# Comparing minibinder variants against toxin CcdB

The target is toxin CcdB from Gammaproteobacteria.

Target sequence: MKQFDLYVNTDSDSHATYPFFVDVQSNLLDGLNSRVVIPIASAQDAKAFPKNLCPLVEIGGWKYALLTHQITTVSVSFLTQKEGSLLLNRTDIISALDFLLTGI

Starting binder sequence: SAEERRKRENAEELTRGLLLLGLAILLQTQPKDPKKATDEIIDFYAEVLRKHVLEEDFEAIKKEAKERLAAGYENAKKNVAASEGN

All structures and binding outcomes here are computed predictions, not laboratory measurements.

## Trial 1: N86D

Applied to the starting binder, our first parent sequence, N86D is predicted to be binding-neutral. The binder's last residue sits in a loop and only grazes target Ala48, whether as asparagine or aspartate, so the added charge probably has little to act on. The change is not kept.

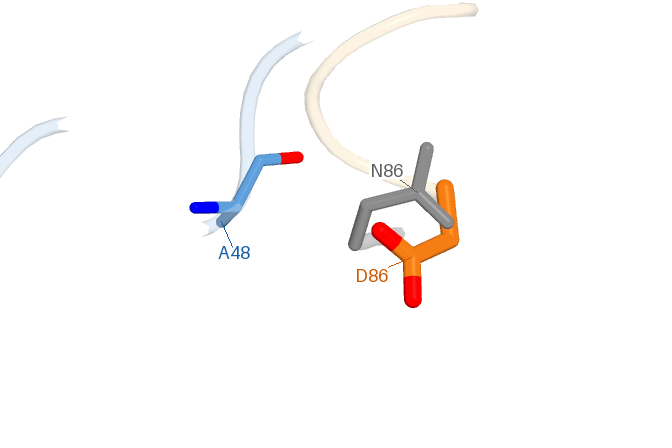
N86D beside target Ala48, with the old binder overlaid on the new pose, the old side chain gray, the new one orange and the target blue. Each close-up shows one of several predicted models, with close polar atoms joined by dashes; a bond that most other predictions lack is treated as absent in the text.

## Trial 2: Y45L+G72I

With Y45L+G72I, predicted binding suffers. In binder helix 2, Tyr45 rests against target Leu32, which the smaller leucine hardly reaches. In helix 3, Ile72 presses on target Leu101 where glycine barely met it, but binder Leu23 and Asn75 lose their contacts with that leucine. Lost aromatic packing, crowding around Leu101 or both could be responsible. The parent sequence stays.

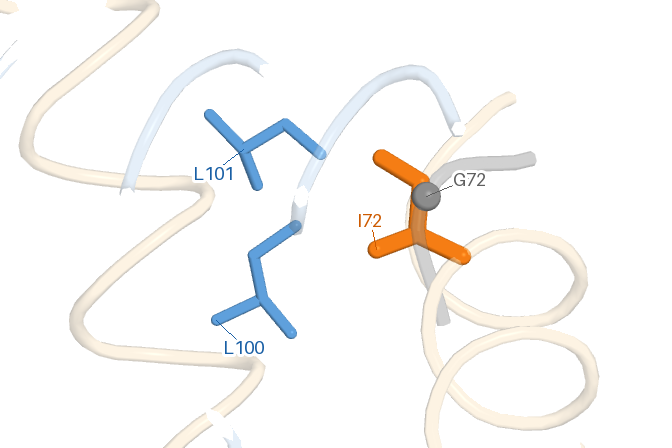
G72I with target Leu100 and Leu101.

## Trial 3: L23F+V80A

The modelled grip of the L23F+V80A variant loosens sharply. Leu23, in binder helix 1, nestles among target Ile71, Leu100 and Leu101, whereas phenylalanine loses Leu101, as does binder Asn75. In helix 3, Ala80 gives up valine's contact with target His69. A rigid ring may fit this aliphatic patch poorly, though neither change is tested alone. Both are dropped.

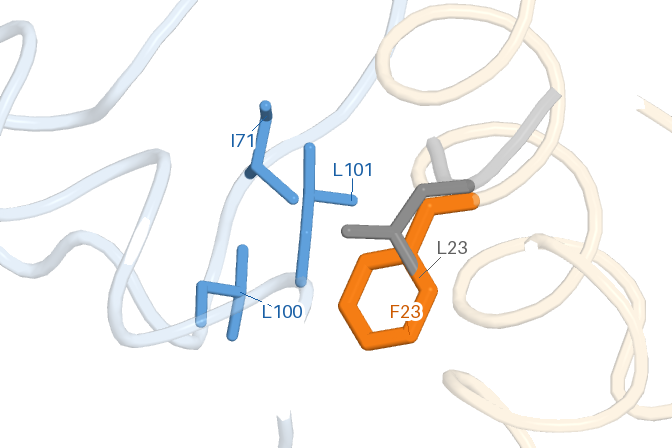
L23F with target Ile71, Leu100 and Leu101.

## Trial 4: A24I+Y45W

For A24I+Y45W, predicted affinity is greatly diminished versus the parent sequence. Ala24, in binder helix 1, lies against target Ile71 and Thr72. Isoleucine also reaches target Val36 and Thr73, but the hydrogen bonds from binder Glu13 to target Ser26 and binder Gln28 to target Thr72 disappear. Binder Trp45 meets target Leu32 as tyrosine does. Extra bulk at either site may shift the binder out of its seat, and the pair is discarded.

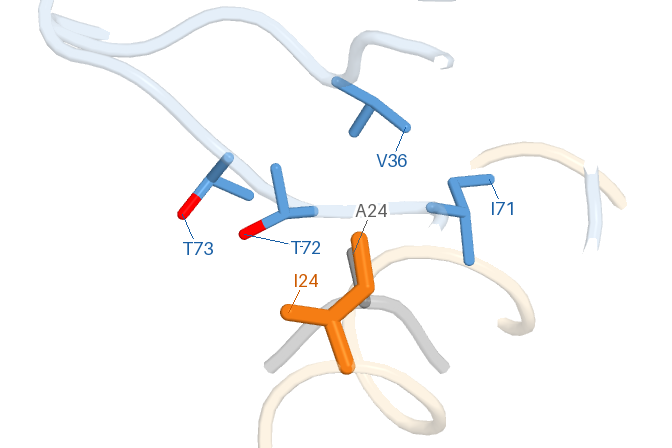
A24I with target Val36, Ile71, Thr72 and Thr73.

## Trial 5: L20V+S83V

The L20V+S83V variant, set against the parent sequence, is predicted to be a stronger binder. In binder helix 1, Val20 trades leucine's packing against target Leu97 for light contact with Val24, Val36, Ile71 and Leu97. In helix 3, Ser83 meets only target Phe49, while valine also covers Pro50 and His69. Binder Gln28 gains a hydrogen bond to the backbone of target Thr73.

A nonpolar side chain at position 83 plausibly suits those rings better than a hydroxyl does, although the credit cannot be split between the changes. This variant becomes the parent sequence.

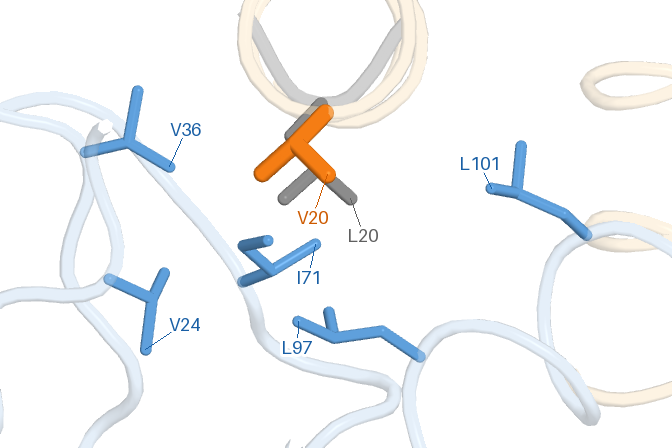
L20V with target Val24, Val36, Ile71, Leu97 and Leu101.

## Trial 6: G72A

Applied to the new parent sequence, G72A is computed to be binding-neutral. The added methyl on binder helix 3 settles against target Leu101, while hydrogen bonds from binder Asn75, Ala76 and Asn79 to the target backbone at Leu100 or Leu101 are lost. The gain and losses may cancel. Gly72 stays.

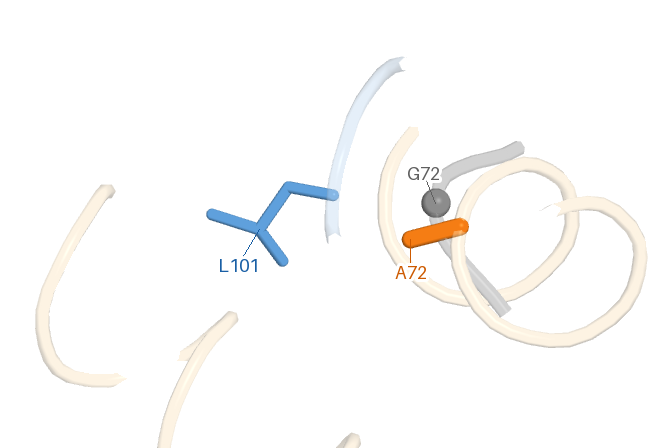
G72A with target Leu101.

## Trial 7: H52N+A81E

With H52N+A81E, predicted binding is essentially unaffected. Position 52 in binder helix 2 skims target Leu28 with either side chain, and position 81 in helix 3 has no lasting target contact before or after. Binder Leu49 picks up target Leu28, to no evident benefit. Neither change is carried forward.

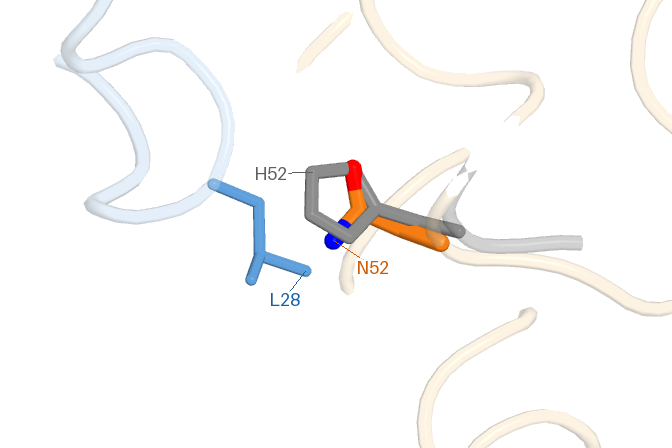
H52N with target Leu28.

## Trial 8: A24H

The predicted grip of the A24H variant loosens drastically. Binder Ala24 fits against target Ile71 and Thr72, but the histidine variant cannot be placed reliably, so its contacts are unknown. Together with the isoleucine in trial 4, this suggests that the site has room only for a small side chain. Alanine is retained.

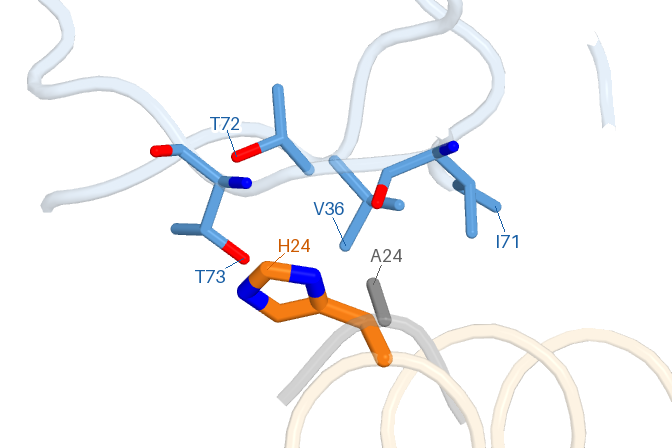
A24H with target Val36, Ile71, Thr72 and Thr73.

## Trial 9: N79I

For N79I, computed affinity improves over the parent sequence. Asn79, in binder helix 3, hydrogen bonds to the backbone of target Phe99 and Leu100. Isoleucine instead packs against both and reaches target Leu53. Binder Leu19 gains target Leu101, binder Asn75 loses its bond to that residue's backbone but gains one to Leu100, and binder Val80 eases off target His69.

Burying this greasy patch appears to be worth more than the polar bonds given up, which must compete with water. N79I joins the parent sequence.

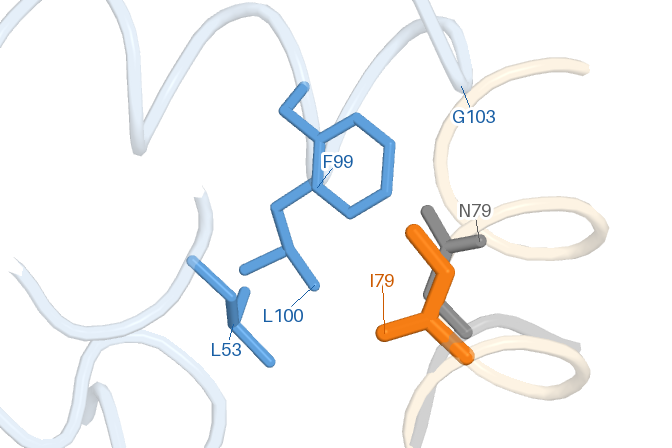
N79I with target Leu53, Phe99, Leu100 and Gly103.

## Trial 10: N75S+V83L

The N75S+V83L variant is expected to bind about as well as the parent sequence. In binder helix 3, Ser75 keeps asparagine's contact with target Thr102 and its bond to the Leu100 backbone, swaps the Phe99 backbone for that of Gly103, and loses Leu101. Binder Leu83 adds target Pro50, which valine no longer packs against in this parent, while binder Ile79 loses target Leu53. It looks like an even trade, and neither change is kept.

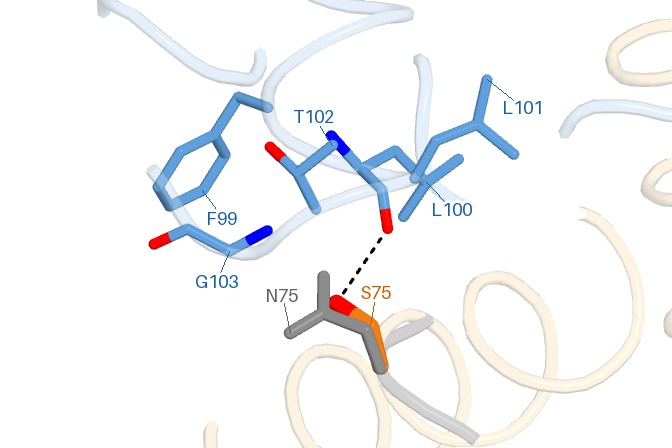
N75S with target Phe99, Leu100, Leu101, Thr102 and Gly103.

## Trial 11: I25Q

Applied to the parent sequence, I25Q is modelled as binding-neutral. This position in binder helix 1 only brushes target Thr73 with either residue, which probably explains why a polar amide can replace a hydrocarbon. Ile25 remains.

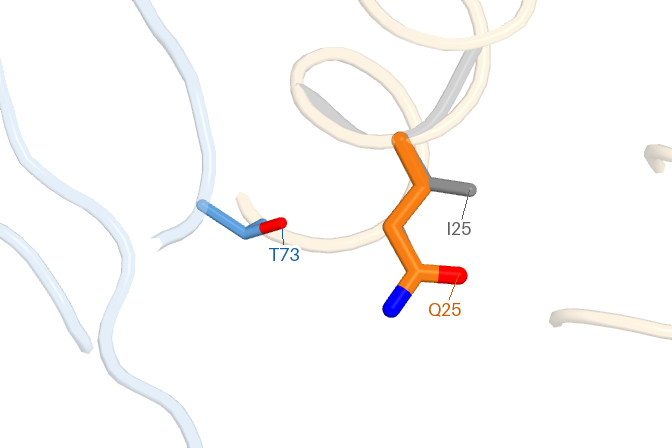
I25Q with target Thr73.

## Trial 12: L49G

With L49G, predicted binding improves. Leu49, in binder helix 2, leans on target Leu29, whereas glycine makes only glancing contact with Leu28 and Leu29. However, binder Leu14, Leu18 and Val48 now close around target Leu29. Removing the side chain seems to open a hydrophobic recess that the target's leucine can enter. L49G is carried forward.

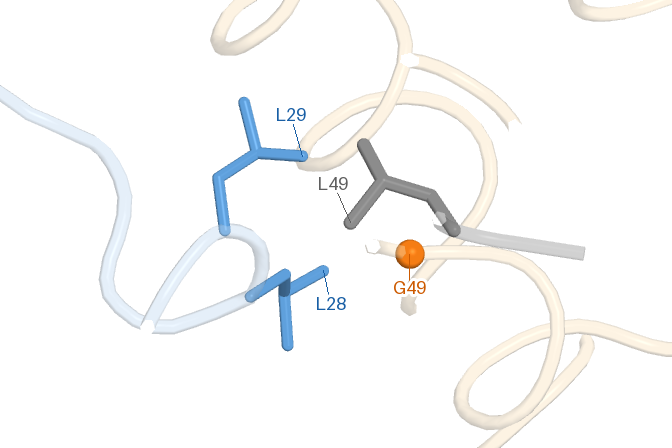
L49G with target Leu28 and Leu29.

## Trial 13: Q28A+H52N

The modelled grip of the Q28A+H52N variant neither tightens nor loosens. In binder helix 1, alanine removes the hydrogen bonds from Gln28 to target Thr72 and Thr73. Binder His52 lies against target Leu28 in this parent, and asparagine keeps that contact while adding a bond to its backbone. Binder Leu21 loses target Leu29. Either the new bond compensates or the threonine bonds contribute little. The parent sequence is unchanged.

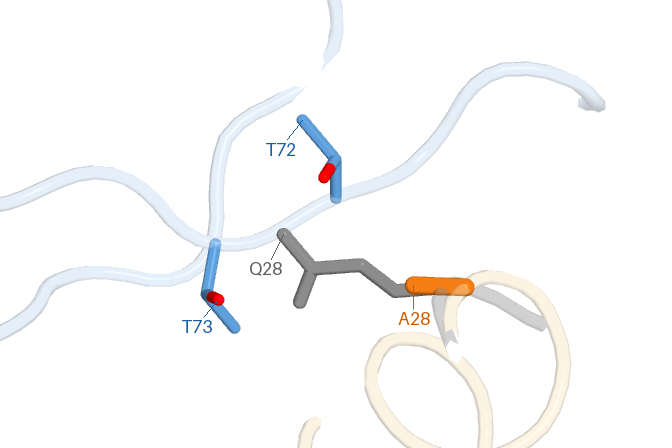
Q28A with target Thr72 and Thr73.

## Trial 14: Q28E+E84R

For Q28E+E84R, predicted affinity is retained from the parent sequence. Binder Glu28, similar in shape to glutamine, preserves the hydrogen bonds to target Thr72 and Thr73 and also packs against them. In helix 3, Arg84 loses glutamate's contact with target His69. These differences may be small or offsetting, and the pair is not adopted.

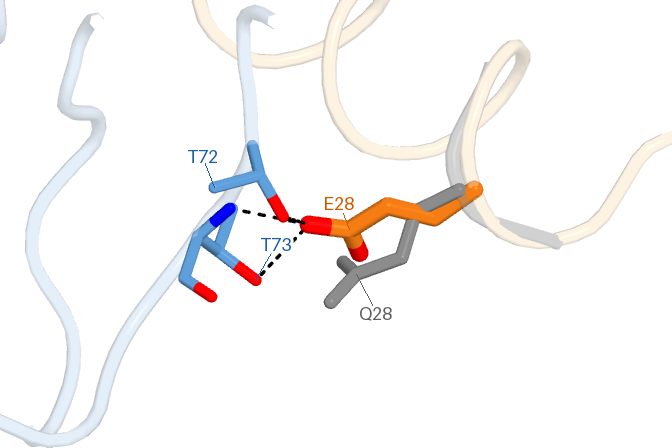
Q28E with target Thr72 and Thr73.

## Trial 15: A71V+V80N

The A71V+V80N variant, set against the parent sequence, is predicted to be an equivalent binder. In binder helix 3, position 71 scarcely reaches target Leu101 even as valine. Asn80 replaces a faint contact with target His69 with a hydrogen bond to its backbone, which may only repay the cost of shedding water. Both changes are set aside.

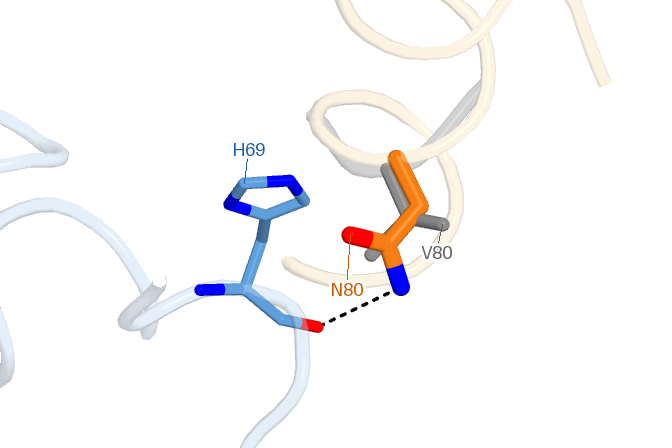
V80N with target His69.

## Trial 16: V80E

Applied to the parent sequence, V80E is expected to be binding-neutral. Binder Val80 only grazes target His69, and glutamate makes no persistent contact, so there is apparently little to lose here. Val80 stays.

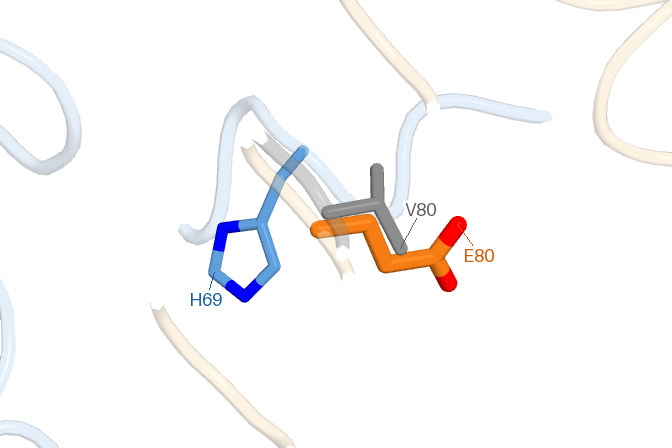
V80E with target His69.

## The best design

The top-ranked design is L20V+L49G+N79I+S83V. Its predicted binding is far better than that of the starting binder, and its interface is modelled with confidence.

Final sequence: SAEERRKRENAEELTRGLLVLGLAILLQTQPKDPKKATDEIIDFYAEVGRKHVLEEDFEAIKKEAKERLAAGYENAKKIVAAVEGN

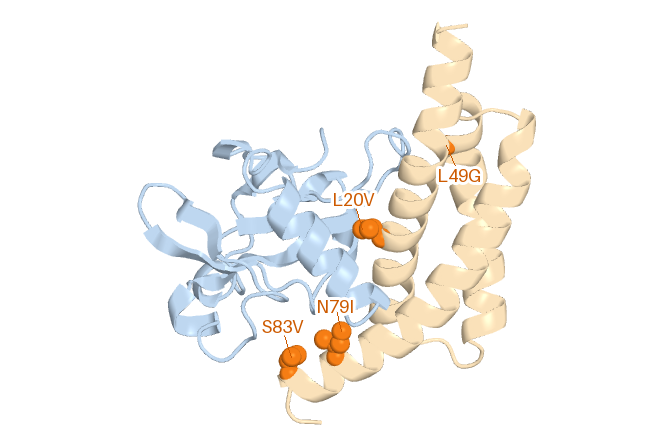
The whole final complex, with the target pale blue, the binder pale orange and side chains that differ from the start as orange spheres.

## What CcdB wants from a binder

The predictions favor a largely hydrophobic face with carefully sized side chains. On binder helix 3, that means isoleucine at 79 against target Leu53, Phe99 and Leu100, and probably valine or leucine at 83 against target Phe49 and His69. Binder Leu19, Leu23, Asn75 and Ala76 cover target Leu100 and Leu101, while binder Tyr45 meets target Leu32.

Elsewhere they favor leaving room: alanine at binder position 24 against target Ile71 and Thr72, and glycine at 49, where neighboring nonpolar residues can then surround target Leu29. Valine at 20 is supported only in combination with S83V.

The modelled interface also includes a salt bridge from binder Arg16 to target Asp98 and a hydrogen bond from binder Glu13 to target Ser26, though neither binder residue is varied. Binder positions 25, 28, 52, 80 and 86 appear tolerant of the changes in the neutral trials, with no predicted gain.

The clearest thing to avoid is bulk at binder position 24. Phenylalanine at 23, isoleucine at 72 and replacements for Tyr45 also merit caution, although each is disfavored only as part of a pair.